Target, the HicA family toxin of a type II toxin-antitoxin system from Methanococcus maripaludis: MGNSYKIRKVKSSMKKKGFEEENGGNHLKYYFQDENGNRTSVFTVMSHSWLELKDPYISKISKELNFDDKNQFEKYIECTFSKIDYINVLKKKGILTKE

Starting design, an 89-residue minibinder: NLMNKLLSEYADLKAEYQDKGEAEIDKLIAEGKDKEALKVMRKYRKEEEKAAKPIIKRMKKYRKTLEKELKQAEQGGAPAEEIEKIKNQ

The predicted pose of the binder on its target:
Amino acid sequence: MGNSYKIRKVKSSMKKKGFEEENGGNHLKYYFQDENGNRTSVFTVMSHSWLELKDPYISKISKELNFDDKNQFEKYIECTFSKIDYINVLKKKGILTKE
Amino acid sequence: NLMNKLLSEYADLKAEYQDKGEAEIDKLIAEGKDKEALKVMRKYRKEEEKAAKPIIKRMKKYRKTLEKELKQAEQGGAPAEEIEKIKNQ
């Protein structure tokens, strides 16, 4: 069943784990930065007006960020899925270049 | 650079389509109609994908241009600093 997360926690977790936040007016843009600090094609957007993130929006964002499933993204929010873990997922999927 | 501008345009488009569906989706969720809310979300995602095609095409063209520039720089013996600049775009 779906959980609900305070949007401030989601935003904080994303910024701690490699996402660059850019203000786009009524929305915040989140771009994942590669290991060199360059913006990648992995991105999502969140409304400034959101107070909580819940399904179906959890599932939507999870898919946009290339998580294997919603649960993996929820672990990322809760900081039990690390930035290194996420980079490895992206490398396995061919979205980031393997070193 | 152009890739960053294109990504920002794509993000603006994504936000536009997310906004278009939000009221309908949120109402359906409040009524307990989760499957119907997912259906509406998928509808707008499909429309977003159609609208994003020109942006995605421009991103692909720019990437190909950078790949050609990198290949030419490497074959021409360009300084490592110049090659790294191209790779970081």

The site spans target strands carrying H27, K29, Y31, F43 and V45, loops carrying R39 and W50, and a helical surface with P56, Y57, K60 and E64. Binder helix 1 runs across it, while helix 2 meets the helical part. All structures and binding effects described here are predictions rather than measurements. Each variant is compared with its parent, the best design up to that point, and all substitutions are in the binder.

## Variant 1

L7F+A11T+A15Y+I29T, all in helix 1, gives a large predicted loss. The bulkier residues at 7, 11 and 15 add contacts, but T29 keeps little of the packing on target P56, and binder D19 loses its hydrogen bond to target H27. Crowding over the strands may contribute, though no substitution is isolated.

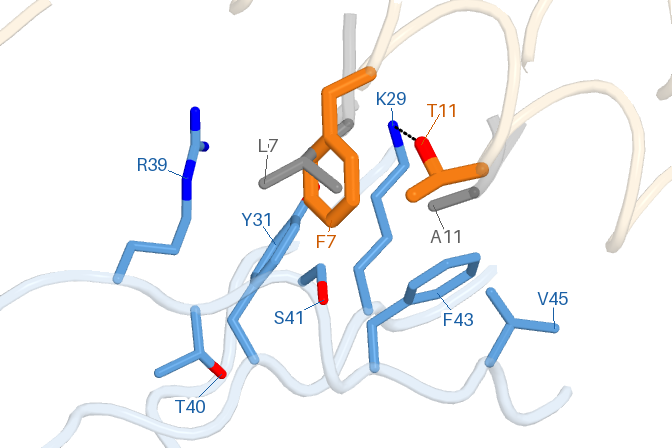
L7F+A11T near target K29, Y31 and F43, with old side chains gray, new ones orange and target residues blue. Here and below, any dashes link polar atoms that lie close in one sampled model; only those that persist from model to model count as bonds in the text.

## Variant 2

K14R is predicted to boost binding. Like lysine, this helix 1 arginine lies against target F43 and V45 and forms a salt bridge with target E64. It also hydrogen-bonds to the backbone of target F43, probably because its broad guanidinium group can serve two partners at once. This variant becomes the parent.

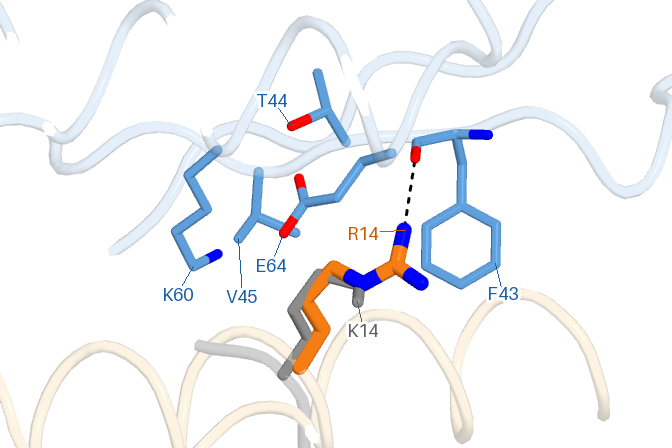
K14R beside target F43, V45 and E64.

## Variant 3

I25M+L38I leaves predicted affinity about the same. In helix 1, methionine covers target P56 and Y57 as isoleucine does, while position 38 in helix 2 gives up only a marginal contact with that proline. The hydrophobic exchanges appear roughly equivalent, and the parent is retained.

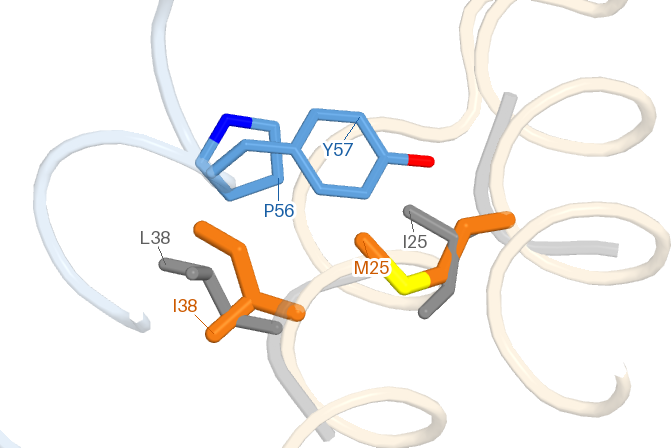
I25M+L38I with target P56 and Y57.

## Variant 4

A15R+E22A+K87R+N88D is strongly disfavored by the calculation. In helix 1, A22 cannot keep the hydrogen bond to target W50, and R15 extends to target N26 while binder D19 loses its bond to target H27. The helix 3 substitutions remove only glancing contacts with target N38. Bulk at position 15 is one possible cause.

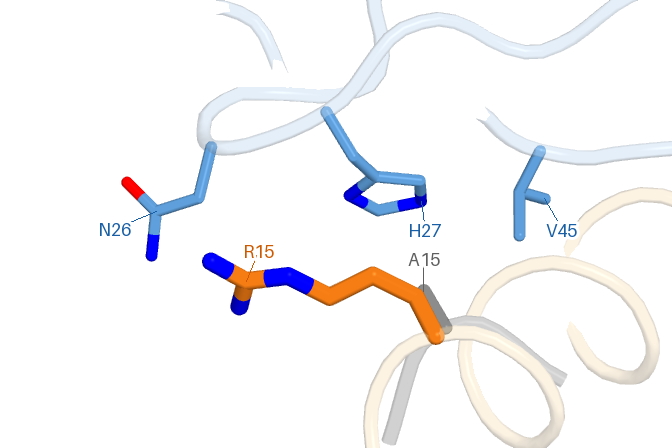
A15R near target N26, H27 and V45.

## Variant 5

With D12L+D19I, predicted affinity decreases sharply. In the parent's helix 1, D12 forms a salt bridge with target K29 and D19 hydrogen-bonds to target H27. The hydrophobic replacements touch the same partners but can make neither bond, suggesting that at least one of these polar pairings matters.

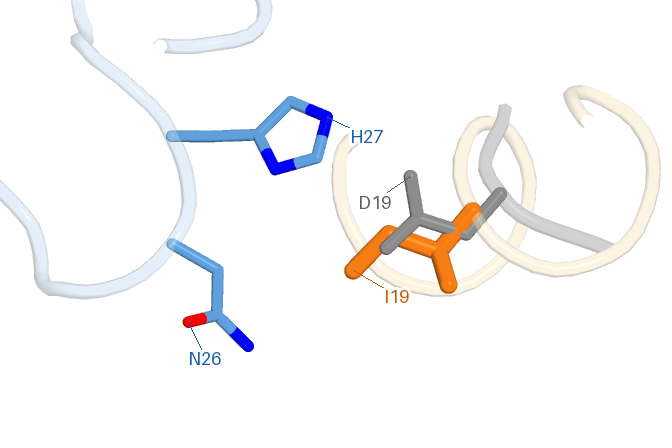
D19I beside target N26 and H27.

## Variant 6

N4E+L7E+Q18F+M41H is predicted to be severely damaging. In the parent, N4 and L7 meet the target loop around R39, Q18 hydrogen-bonds to target K60, and M41 covers target P56, Y57 and K60. The variant cannot be placed reliably on the target, so its contacts are unknown. Putting charged or polar groups at packing positions 7 and 41 may be costly.

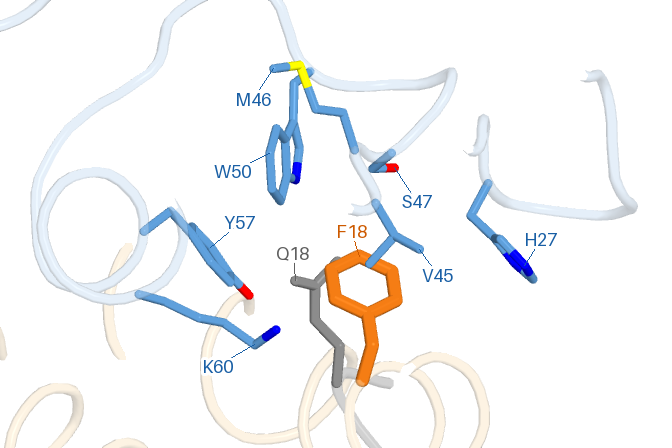
Q18F with target V45, W50 and K60.

## Variant 7

L7M+E22M+D26W+R45S is predicted to be tolerated, with no clear change. M7 preserves leucine's contacts. M22 and W26 trade hydrogen bonds to target W50 and Y57 for packing against the same rings, and S45 in helix 2 removes a positive charge near target K63. The new contacts may offset the lost bonds, and the parent stays.

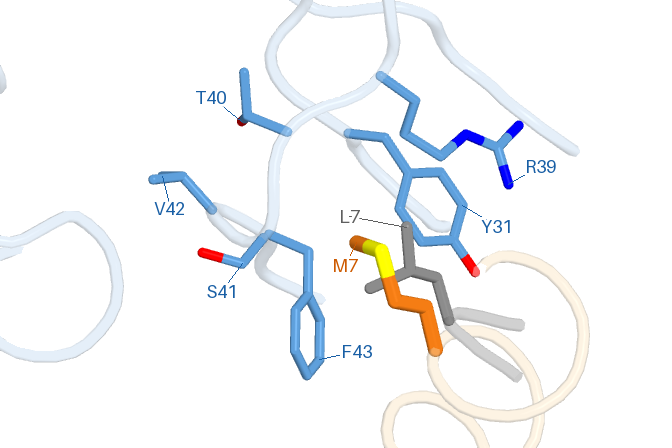
L7M against target Y31, R39, T40 and S41.

## Variant 8

A large predicted loss follows A11P+D26I. Proline keeps alanine's contacts with target K29, Y31 and F43, whereas I26 loses the hydrogen bond to target Y57 and finds no stable partner. Proline lacks a backbone amide hydrogen and may distort helix 1, so either substitution could be responsible.

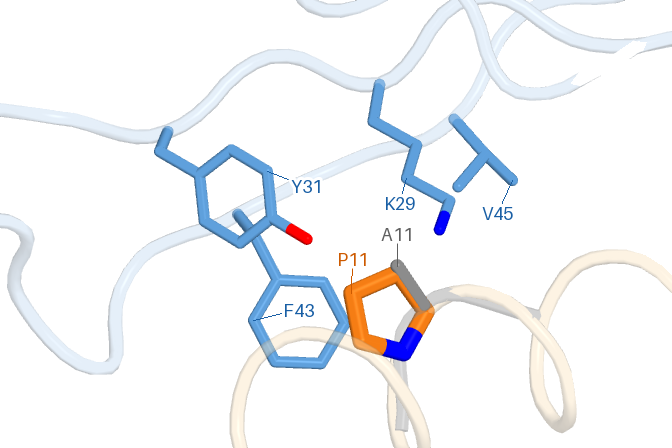
A11P among target K29, Y31 and F43.

## Variant 9

R14Y+E16D is predicted to diminish binding greatly. Y14 retains the packing and hydrogen-bonds to target K60 and E64, but lacks arginine's salt bridge and its bond to the target F43 backbone. Neither residue at binder position 16 engages the target, making the loss of arginine the likelier cause.

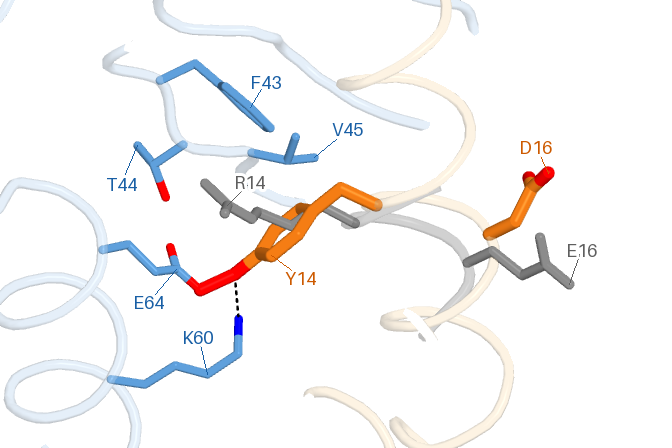
R14Y+E16D with target F43, K60 and E64.

## Variant 10

R42E is essentially neutral in the calculation. This helix 2 position makes no lasting target contact with either charge, which probably explains the indifference. The parent is unchanged.

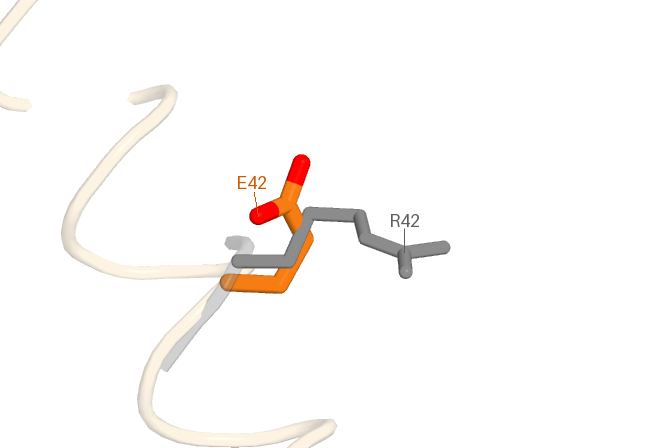
R42E, with no target residue close enough to draw.

## Variant 11

With M41I+G76A, both in helix 2, predicted affinity increases. I41 stays against target P56 and K60 but leaves target Y57, which binder I29 now reaches. Binder D34 also meets target P56, despite approaching the like charge of target D55, while binder E22 loses its bond to target W50.

A76 has no stable target contact, but alanine generally supports a helix better than glycine. Repacking, helix stabilization or both could explain the result, and both substitutions are carried forward.

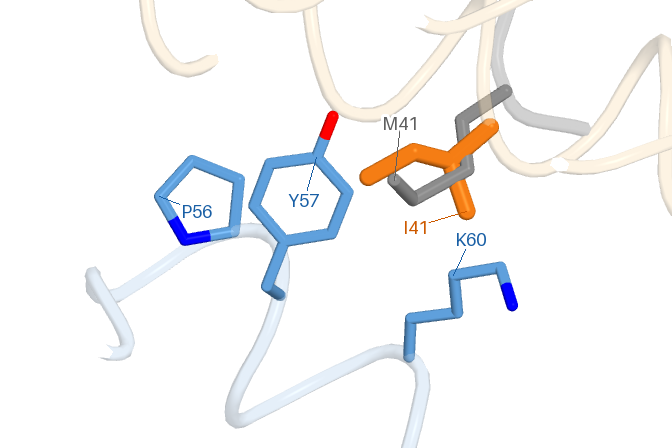
M41I beside target P56, Y57 and K60.

## Variant 12

R45K produces no appreciable predicted gain or loss. The helix 2 arginine only grazes target K63 and E64, whereas lysine forms a salt bridge with the latter. The added bridge evidently brings little net benefit, and the substitution is not kept.

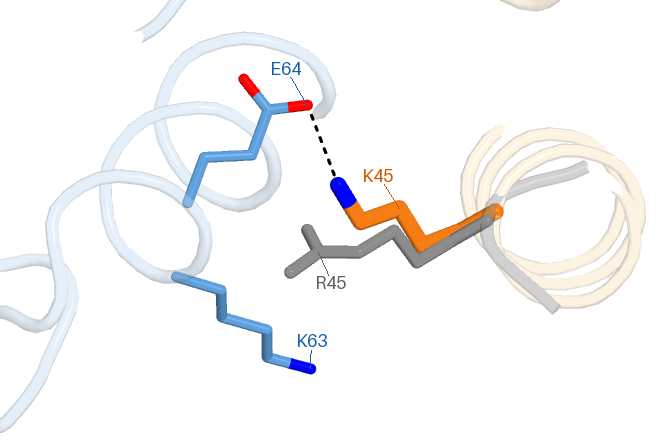
R45K near target K63 and E64.

## Variant 13

R14A+Q18Y is heavily disfavored by the calculation. A14 loses the salt bridge to target E64, the bond to the target F43 backbone and most of the packing. Y18 gives up the bond to target K60 but spreads over target H27, S47, W50 and Y57. Together with variant 9, this points to a need for R14, although neither isolates its removal.

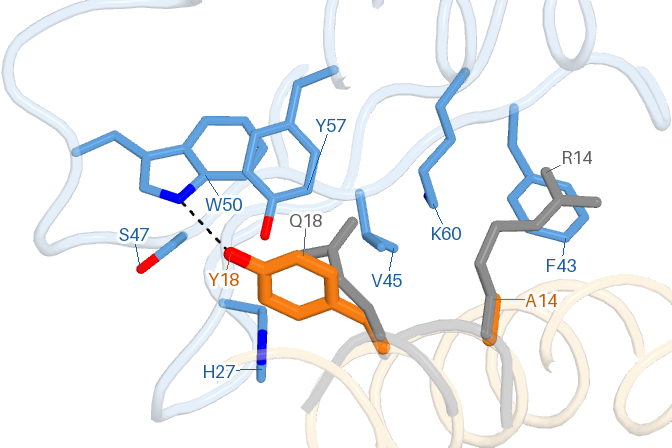
R14A+Q18Y with target H27, F43, V45 and W50.

## Variant 14

For N4D+A11W, predicted affinity decreases steeply. Binder position 4 only brushes target R39 before and after. W11 contacts target R39 in place of K29, and binder Y10 comes away from target F43. Tryptophan is probably too large for the space alanine occupies between helix 1 and the target strands.

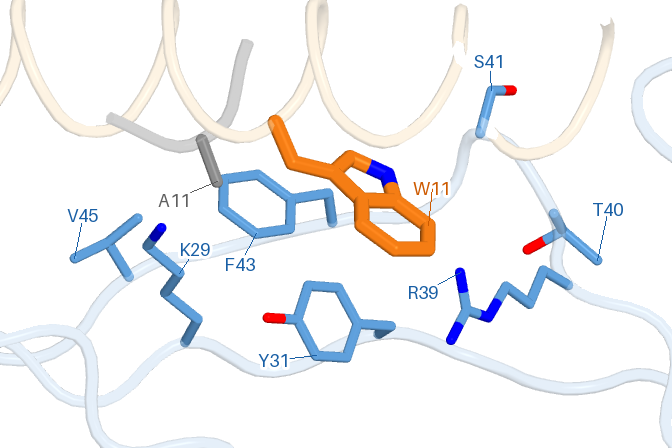
A11W among target K29, Y31, R39 and F43.

## Variant 15

L7A+E22R+I25Y+D34E is predicted to be highly damaging. A7 no longer reaches target R39, T40 and S41. Although R22 engages target W50 and Y57, Y25 shifts from target Y57 to P56, E34 leaves that proline, and binder D26 and I29 lose their contacts with this patch. Disruption at either end of helix 1 could account for the result.

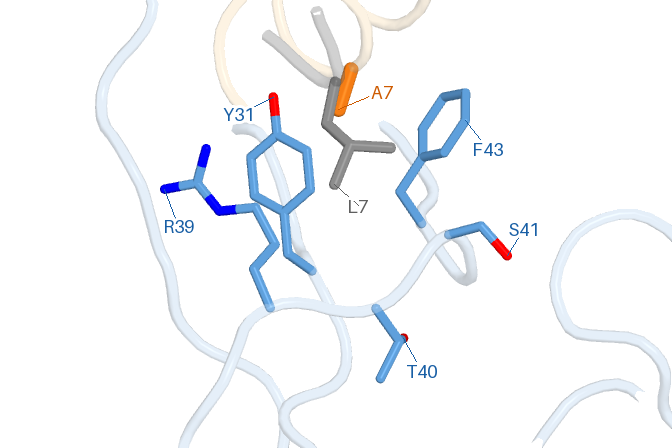
L7A near target Y31, R39, T40 and S41.

## Variant 16

N1S+S8G+Q18L+R42E is favored by the calculation. L18 exchanges glutamine's hydrogen bond to target K60 for packing on target V45 and M46 while still touching target W50, to which binder E22 bonds again. G8 gives up the hydrogen bonds to target K29, S1 has no lasting contact, and E42 only skims target K63.

Leucine's fit to this hydrophobic patch is a plausible explanation, but it is not tested alone. All four substitutions enter the parent.

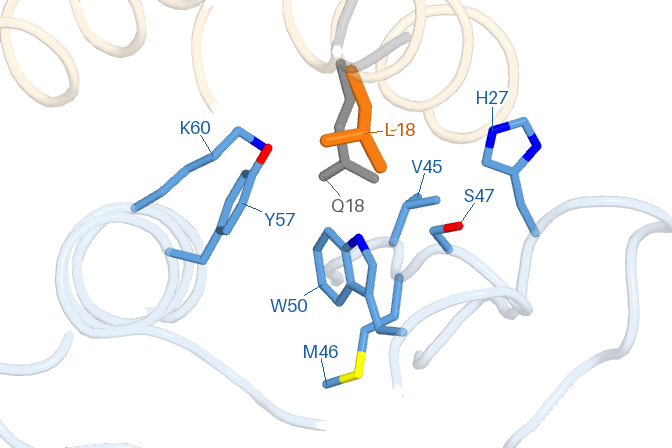
Q18L beside target V45, M46, W50 and K60.

## Variant 17

A15V is predicted to be tolerated, with binding little changed. Valine keeps this helix 1 position against target H27 and adds contact with target V45. There seems to be room for a modestly larger side chain but no advantage in it, and alanine is retained.

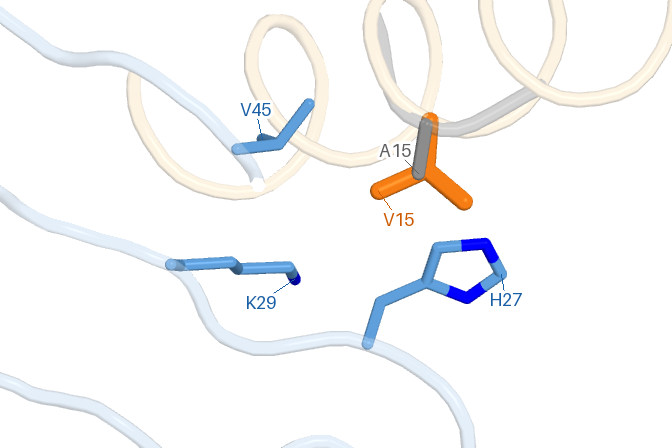
A15V near target H27, K29 and V45.

## Final design

The best design is variant 16, which carries N1S+S8G+K14R+Q18L+M41I+R42E+G76A and shows a large predicted gain over the start.

Final sequence: SLMNKLLGEYADLRAEYLDKGEAEIDKLIAEGKDKEALKVIEKYRKEEEKAAKPIIKRMKKYRKTLEKELKQAEQAGAPAEEIEKIKNQ

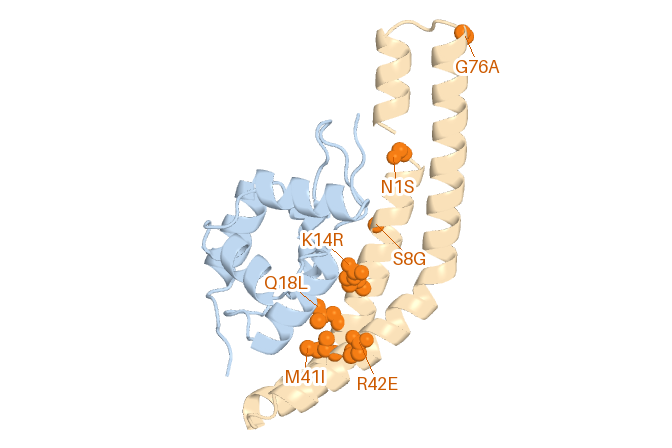
The whole final complex, with the target pale blue, the binder pale orange and side chains that differ from the start as orange spheres.

## What the predictions favor

Binder helix 1 carries most of the interface. The clearest preference is for arginine at 14, pairing with target E64 and bonding to the target F43 backbone. Evidence from combined substitutions favors leucine or methionine at 7, alanine at 11, aspartates at 12 and 19 facing target K29 and H27, and leucine at 18 against target V45, M46 and W50. Alanine or valine suits position 15. Hydrophobic side chains at 25, 29 and 41, all isoleucine in the final design, cover the patch around target P56 and Y57.

The predictions disfavor variants that replace R14, make both 12 and 19 hydrophobic, shorten or charge residue 7, put proline or a larger side chain at 11, or put tyrosine or arginine at 15, although each of these is seen only alongside other substitutions. The charge changes tried at 42 and 45 appear to matter little, and extra contacts alone do not ensure higher predicted affinity.